Designing a minibinder against a Deinococcus methyltransferase domain

A phenylalanine on a loop is the most distinctive residue of this site, with leucines and charged side chains on the helices nearby. The target is a Deinococcus protein containing a methylated-DNA-[protein]-cysteine S-methyltransferase DNA binding domain, and the binder is an 81-residue minibinder with three helices.

Target sequence: MKYTGTSMDEAFKKAVVQVVLGIPYGQTMSYGGVALEAGYPGYARHVGNLLAGLSEDDAFEVPWHRVINRSRGISTYRRGIGDLQRKLLVAEGVTFKGEKIAKEHFLG

Starting binder: MAKFNDNMTEEQKQKQLKAINEWIDEQLEEYKDSEPGRQYLSGLRPLLKGMVYGDLSPEEREEAAERYREGKRRLKEEEAQ

Every structure and outcome here is a model's prediction, untested by experiment. Each mutant is built on and compared with the current lead, initially the starting binder. Swaps are always in the binder, and the residues they touch belong to the target.

1. What happens with F4R, K15L, G37A and Y53F together? The binder's Phe4 rests against target Pro63 and His65, Lys15 grazes Ala91, and Gly37 and Tyr53 have no lasting contact. Prediction: The calculation shows no real preference, and the lead stays. Arg4 lies against target Glu61 instead and hydrogen-bonds to its backbone, while binder Asp6 gains a salt bridge to target Arg66. New polar contacts may simply offset the lost aromatic packing.

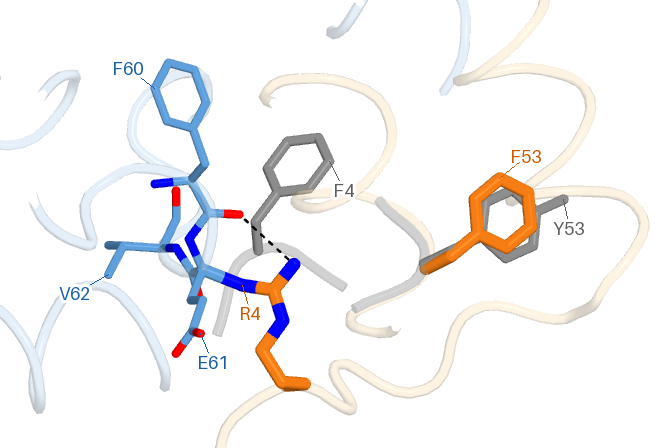
F4R and Y53F near target Phe60, Glu61 and Val62, with the old binder laid onto the new pose, old side chains in gray, new ones in orange and target residues in blue. Throughout, dashed lines are the polar contacts of just the one model drawn; some don't hold up in repeat predictions, and the text doesn't count them.

2. How does a mutant with Q12H, A19E, R61M and R69K fare? The binder's Gln12 touches target Tyr25 and Ala19 touches Lys87, while Arg61 hydrogen-bonds to the backbone of Glu56 and Arg69 forms a salt bridge with its side chain. Prediction: It is strongly disfavored by the calculation and is dropped. The model cannot place it reliably, so there are no new contacts to read. Methionine cannot supply arginine's hydrogen bond, but any of the swaps could be responsible.

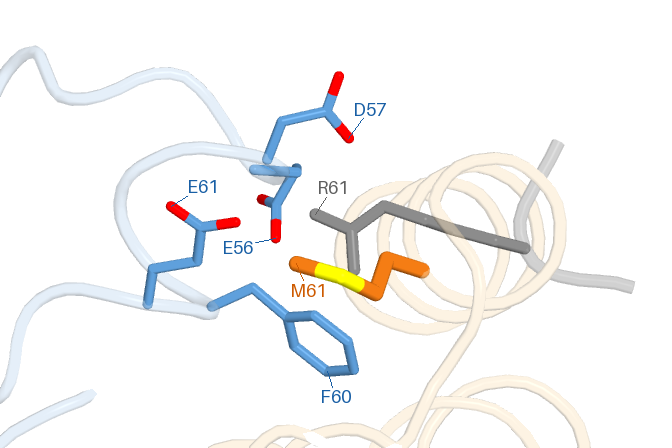
R61M beside target Glu56, Asp57, Phe60 and Glu61.

3. What about K3H, L47Y, L48Y and R61V? In helix 2, the binder's Leu47 and Leu48 lie against target Phe60, and Leu48 also reaches Leu84. Lys3 brushes target Leu21 and Glu61, and Arg61 bonds to the Glu56 backbone. Prediction: The calculation disfavors this mutant, so the lead holds. His3, Tyr47 and Val61 all meet target Phe60, and Tyr47 hydrogen-bonds to its backbone, but binder positions 44, 48 and 68 lose touch with it. The tyrosines may be too bulky for the original fit around the ring.

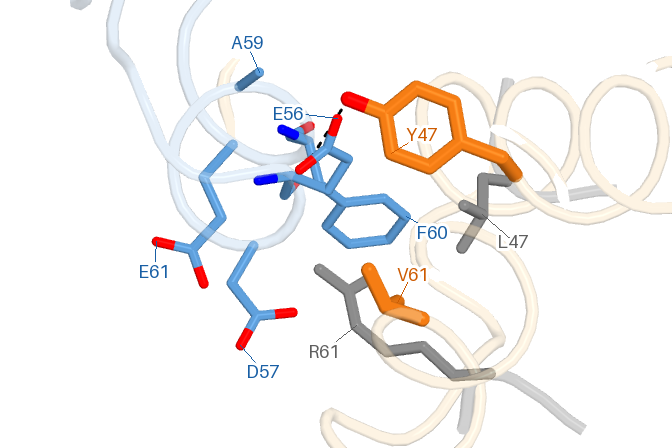
R61V and L47Y with target Glu56, Asp57, Ala59, Phe60 and Glu61.

4. Where do Q16H, W23F, L48F and R69W take the design? The binder's Gln16 touches target Ala91 and hydrogen-bonds to Glu92 and the Leu88 backbone, and Trp23 covers Asp83, Leu84 and Lys87. Leu48 meets Phe60 and Leu84, and Arg69 pairs with Glu56. Prediction: The set is disfavored and left behind. His16 still bonds to target Glu92 and Phe48 keeps its partners, but Phe23 retains only Leu84 and Trp69 cannot form the salt bridge. Either loss could contribute.

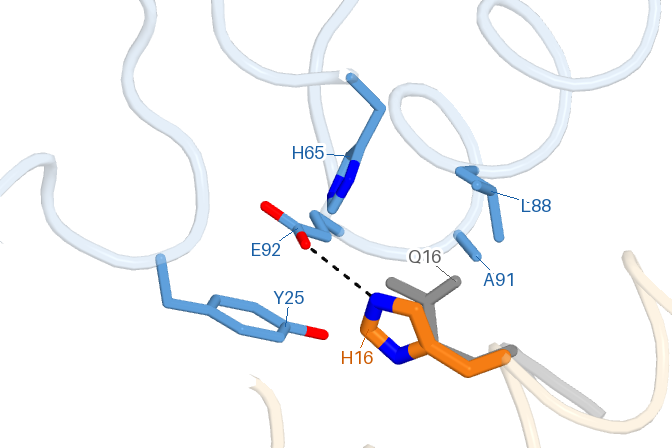
Q16H among target Tyr25, His65, Leu88, Ala91 and Glu92.

5. What does K15W do alone? The binder's Lys15, in helix 1, only skims target Ala91. Prediction: Tryptophan is disfavored by the calculation, and the lead is unchanged. Trp15 makes no more of that contact, while in helix 3 the binder's Arg61 and Arg69 lose their hold on target Glu56. The large ring may shift the pose, though the local contacts do not show how.

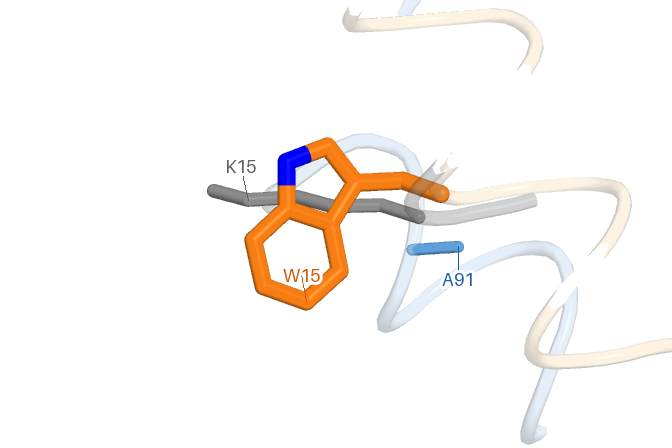
K15W next to target Ala91.

6. How do F4M, K15A, L44M and E63K perform together? The binder's Phe4 sits on target Pro63 and His65, Lys15 grazes Ala91, Leu44 meets Phe60, and Glu63 has no regular partner. Prediction: This mutant is favored by the calculation and becomes the current lead, with all four swaps carried forward. Met4 keeps the phenylalanine's partners, Met44 lightly touches target Phe60, Ile81 and Leu84, and binder Trp23 gains a hydrogen bond to the target's Gly80 backbone. Flexible methionines may let the binder settle better, but no swap can be credited individually.

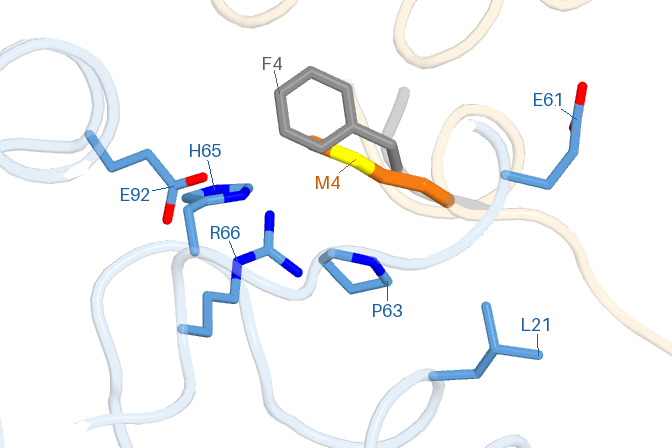
F4M with target Leu21, Glu61, Pro63, His65, Arg66 and Glu92.

7. What follows from Q16L? The binder's Gln16, in helix 1, lies against target Glu92 and hydrogen-bonds to it and to the Leu88 backbone. Prediction: The calculation favors leucine, and this mutant takes over as the current lead. Leu16 nestles against target Tyr25, Leu88 and Glu92. Its hydrogen bonds are gone, as is the one from binder Trp23 to target Gly80. A branched nonpolar side chain probably suits the neighboring ring and leucine better than an amide, which must give up water to be buried.

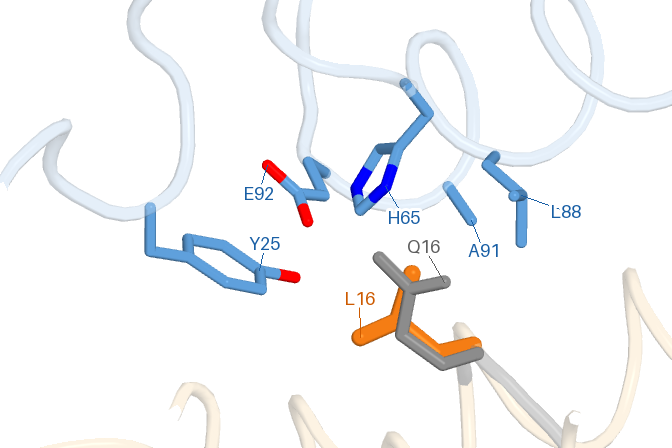
Q16L among target Tyr25, His65, Leu88, Ala91 and Glu92.

8. And W23Q? The binder's Trp23, further along helix 1, spans target Ile81, Asp83, Leu84 and Lys87. Prediction: Glutamine is heavily disfavored, so tryptophan stays. Gln23 still reaches target Asp83, Leu84 and Lys87 but loses Ile81. Similar partners need not mean a similar fit: a small polar side chain probably buries much less nonpolar surface than the broad indole ring.

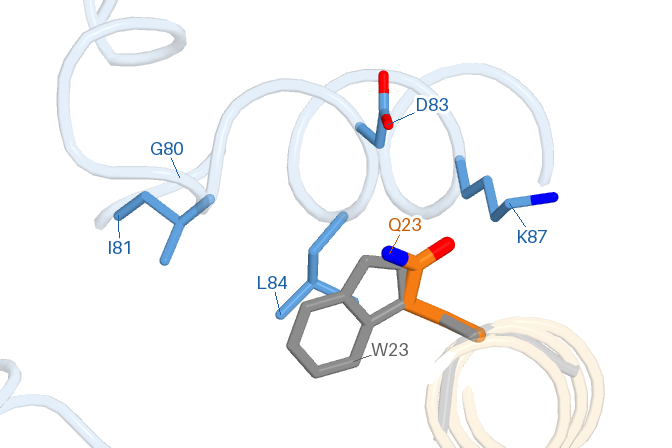
W23Q facing target Gly80, Ile81, Asp83, Leu84 and Lys87.

9. What is the effect of K72R? The binder's Lys72, in helix 3, forms a salt bridge with target Glu56. Prediction: The mutant is neither favored nor disfavored, and the lead keeps lysine. Arg72 preserves the bridge and also lies against the glutamate, suggesting that either positive side chain can serve.

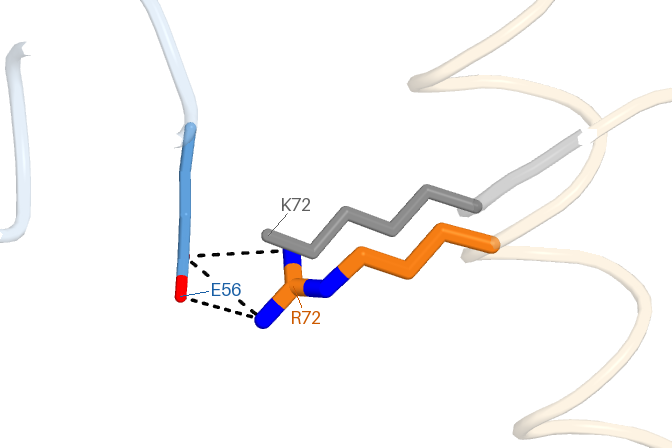
K72R beside target Glu56.

10. What comes of E22Q, R45Y, G50N and K76E? The binder's Glu22 brushes target Lys87, while Arg45, Gly50 and Lys76 make no consistent contact. Prediction: The combination is favored by the calculation, and all four swaps enter the current lead. Asn50 just reaches target Glu61, and Glu76 just reaches Arg79. Binder Glu79 gains a salt bridge to that arginine, and Trp23 regains its bond to target Gly80. Turning a positive charge negative near the arginine may help, although that swap is not tested alone.

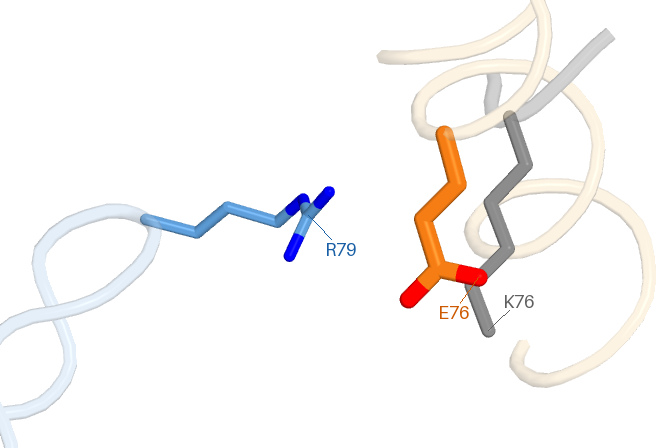
K76E near target Arg79.

11. How does the design respond to M8F, L48F, R69Y and E76Y? The binder's Met8 touches target Tyr25, and Leu48 touches Phe60 and Leu84. Arg69 now only skims target Glu56 and Asp57, and Glu76 skims Arg79. Prediction: The calculation disfavors these swaps by a wide margin, and none is kept. Phe8 holds target Tyr25, Phe48 adds Trp64, and Tyr69 hydrogen-bonds to the Glu56 backbone, while Tyr76 drifts out of contact. The contacts do not explain so large a drop, though lost charge complementarity may play a part.

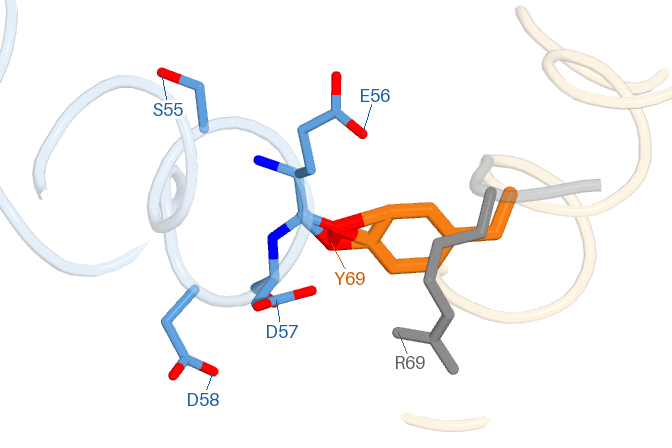
R69Y with target Ser55, Glu56, Asp57 and Asp58.

12. What does E62D do? The binder's Glu62, in helix 3, has no stable contact with the target. Prediction: The calculation is essentially indifferent, and the lead remains. Asp62 also has no partner, and shortening a side chain outside the interface while keeping its charge probably changes little.

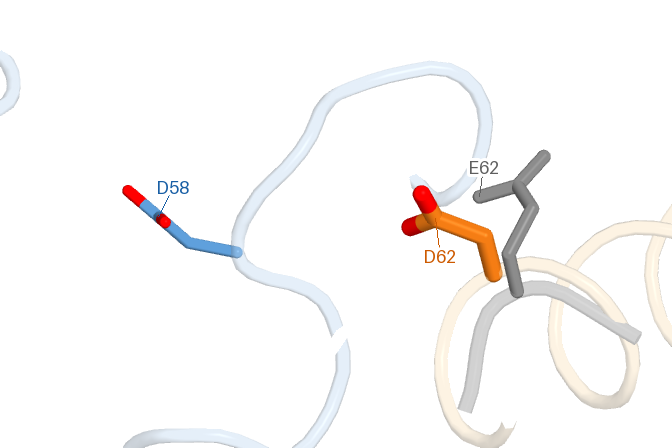
E62D and target Asp58.

13. What about Q12Y? The binder's Gln12, in helix 1, rests against target Tyr25. Prediction: Tyrosine is disfavored by the calculation and is not adopted. Tyr12 meets the same ring and gains no new partner. The contacts offer no clear cause, but placing two aromatics together evidently guarantees nothing.

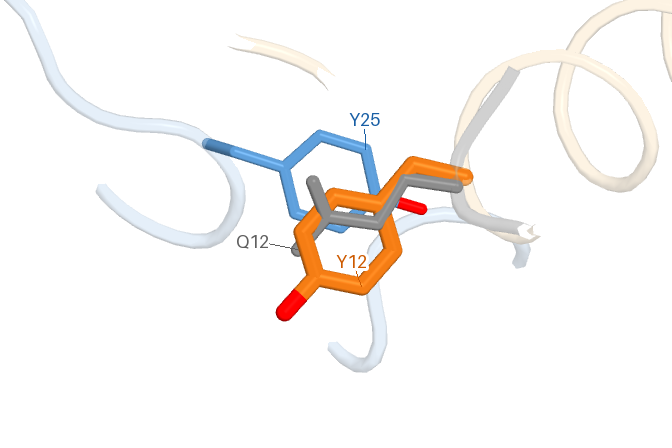
Q12Y against target Tyr25.

14. How do A15T, L16M, A19I and L75E fare? The binder's Ala15 grazes target Tyr25 and Ala91, Leu16 fits against Tyr25, Leu88 and Glu92, Ala19 meets Lys87 and Leu88, and Leu75 brushes Arg79. Prediction: This mutant is strongly disfavored and set aside. Glu75 forms salt bridges with target Arg78 and Arg79, and Ile19 adds Ala91, but Met16 trades Tyr25 and Glu92 for His65. Binder Ile20, Trp23 and Met44 lose target Leu88, Lys87 and Phe60, respectively. Extra bulk on helix 1 may pry the interface apart.

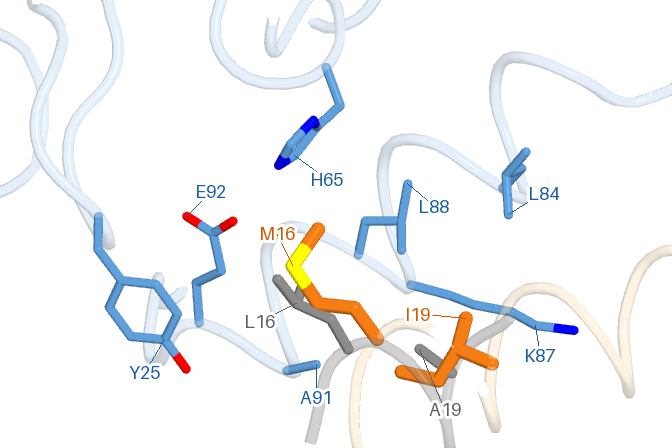
L16M and A19I with target Tyr25, His65, Leu84, Lys87, Leu88, Ala91 and Glu92.

15. What results from M44F, L48D, Y68R and E76F? The binder's Met44, Leu48 and Tyr68 all touch target Phe60. Leu48 also meets Leu84, Tyr68 lies along Ser55 and Glu56 and bonds to the Ser55 backbone, and Glu76 grazes Arg79. Prediction: The calculation sharply disfavors the mutant, leaving the lead in place. No trustworthy pose emerges. Burying aspartate between the target's Phe60 and Leu84 is a plausible cause, since the charge would lose water without finding a partner, but the other swaps may contribute.

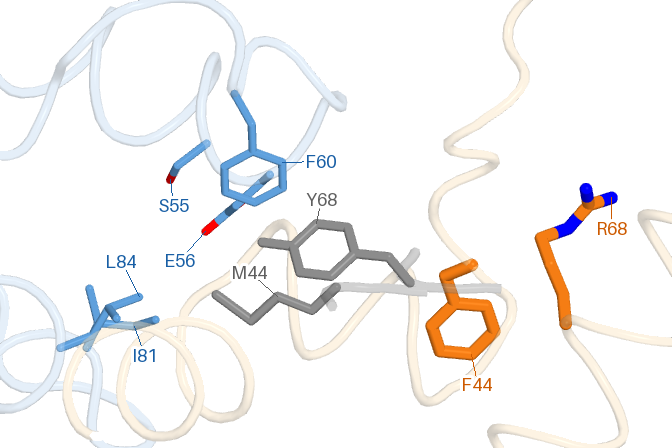
Y68R and M44F, laid onto the earlier design's pose, with target Ser55, Glu56, Phe60, Ile81 and Leu84.

16. What happens with M4Q, L16M, Q27S and L75M? The binder's Met4 lies on target Pro63 and His65, and Leu16 on Tyr25, Leu88 and Glu92. Gln27 lightly touches Arg79 and Gly80, and Leu75 skims Arg79. Prediction: These swaps are disfavored, and the lead stands. Gln4 and Ser27 lose steady contact, and Met16 again leaves target Tyr25 for His65. Reduced nonpolar packing at binder positions 4 and 16 is a likely reason.

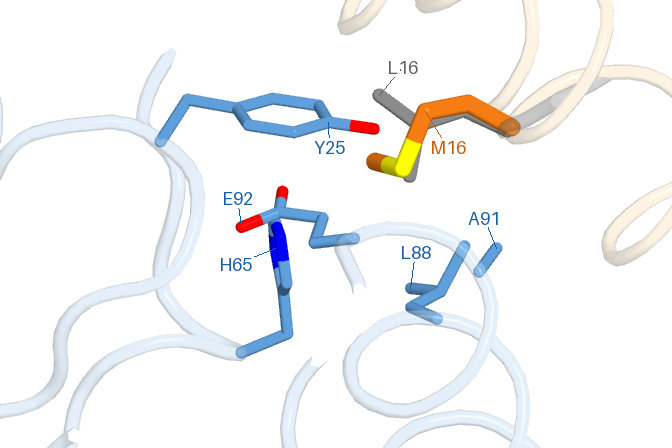
L16M among target Tyr25, His65, Leu88, Ala91 and Glu92.

17. How do K3M, M4I, A65S and L75Y compare? The binder's Lys3 brushes target Leu21, Met4 covers Pro63 and His65, Ala65 has no regular partner, and Leu75 grazes Arg79. Prediction: The mutant is disfavored by the calculation and is not kept. Ile4 holds target Pro63 but misses His65, perhaps for lack of reach. Tyr75 loses contact, and the salt bridge from binder Glu79 to target Arg79 disappears, which may also matter.

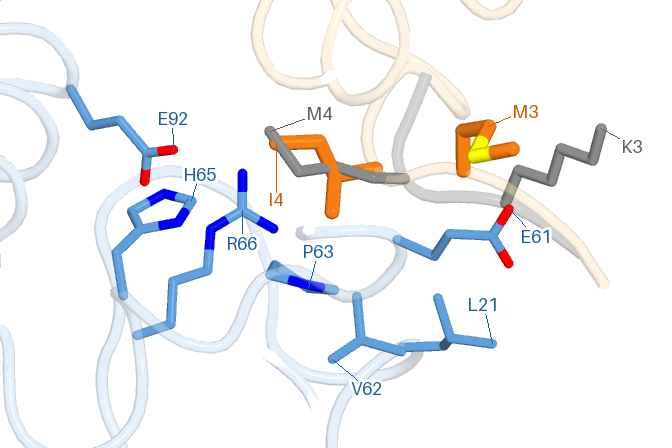
M4I and K3M with target Leu21, Glu61, Val62, Pro63, His65, Arg66 and Glu92.

The best design overall is mutant 10, carrying F4M, K15A, Q16L, E22Q, L44M, R45Y, G50N, E63K and K76E. The calculation favors it strongly over the starting binder and predicts its interface with confidence.

Final binder: MAKMNDNMTEEQKQALLKAINQWIDEQLEEYKDSEPGRQYLSGMYPLLKNMVYGDLSPEEREKAAERYREGKRRLEEEEAQ

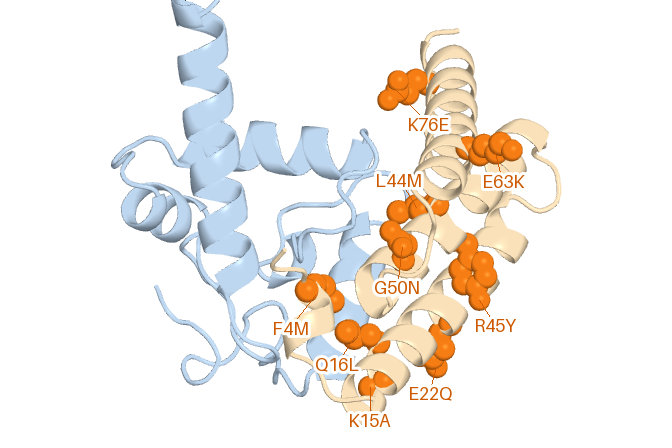
The final complex, with the target in pale blue, the binder in pale orange and side chains that differ from the start as orange spheres.

The predictions favor a nonpolar center. Single swaps give the clearest support to the binder's Trp23, spread over target Gly80, Ile81, Asp83, Leu84 and Lys87, and Leu16, against Tyr25, Leu88 and Glu92. Small Ala19 and nonpolar Ile20 complete that face of helix 1. Evidence from combined swaps points to aliphatic side chains around target Phe60, supplied by binder Met44, Leu47, Leu48 and Met51, with Tyr68 alongside. Binder Met4 reaches target Pro63 and His65, while Met8 and Gln12 meet Tyr25.

At the rim, the favored design pairs opposite charges: binder Glu26 with target Lys87, Arg61 with Glu61, Lys72 with Glu56, and Glu79 with Arg79. Arginine serves about equally well at binder position 72.

The predictions argue against shrinking the binder's Trp23 or placing tyrosine at position 12 or tryptophan at 15. Less certainly, because other swaps came along, they disfavor methionine at 16, larger residues at 19, and aromatic or charged residues at 48. Added hydrogen bonds and salt bridges do not rescue the mutants that disturb the central packing.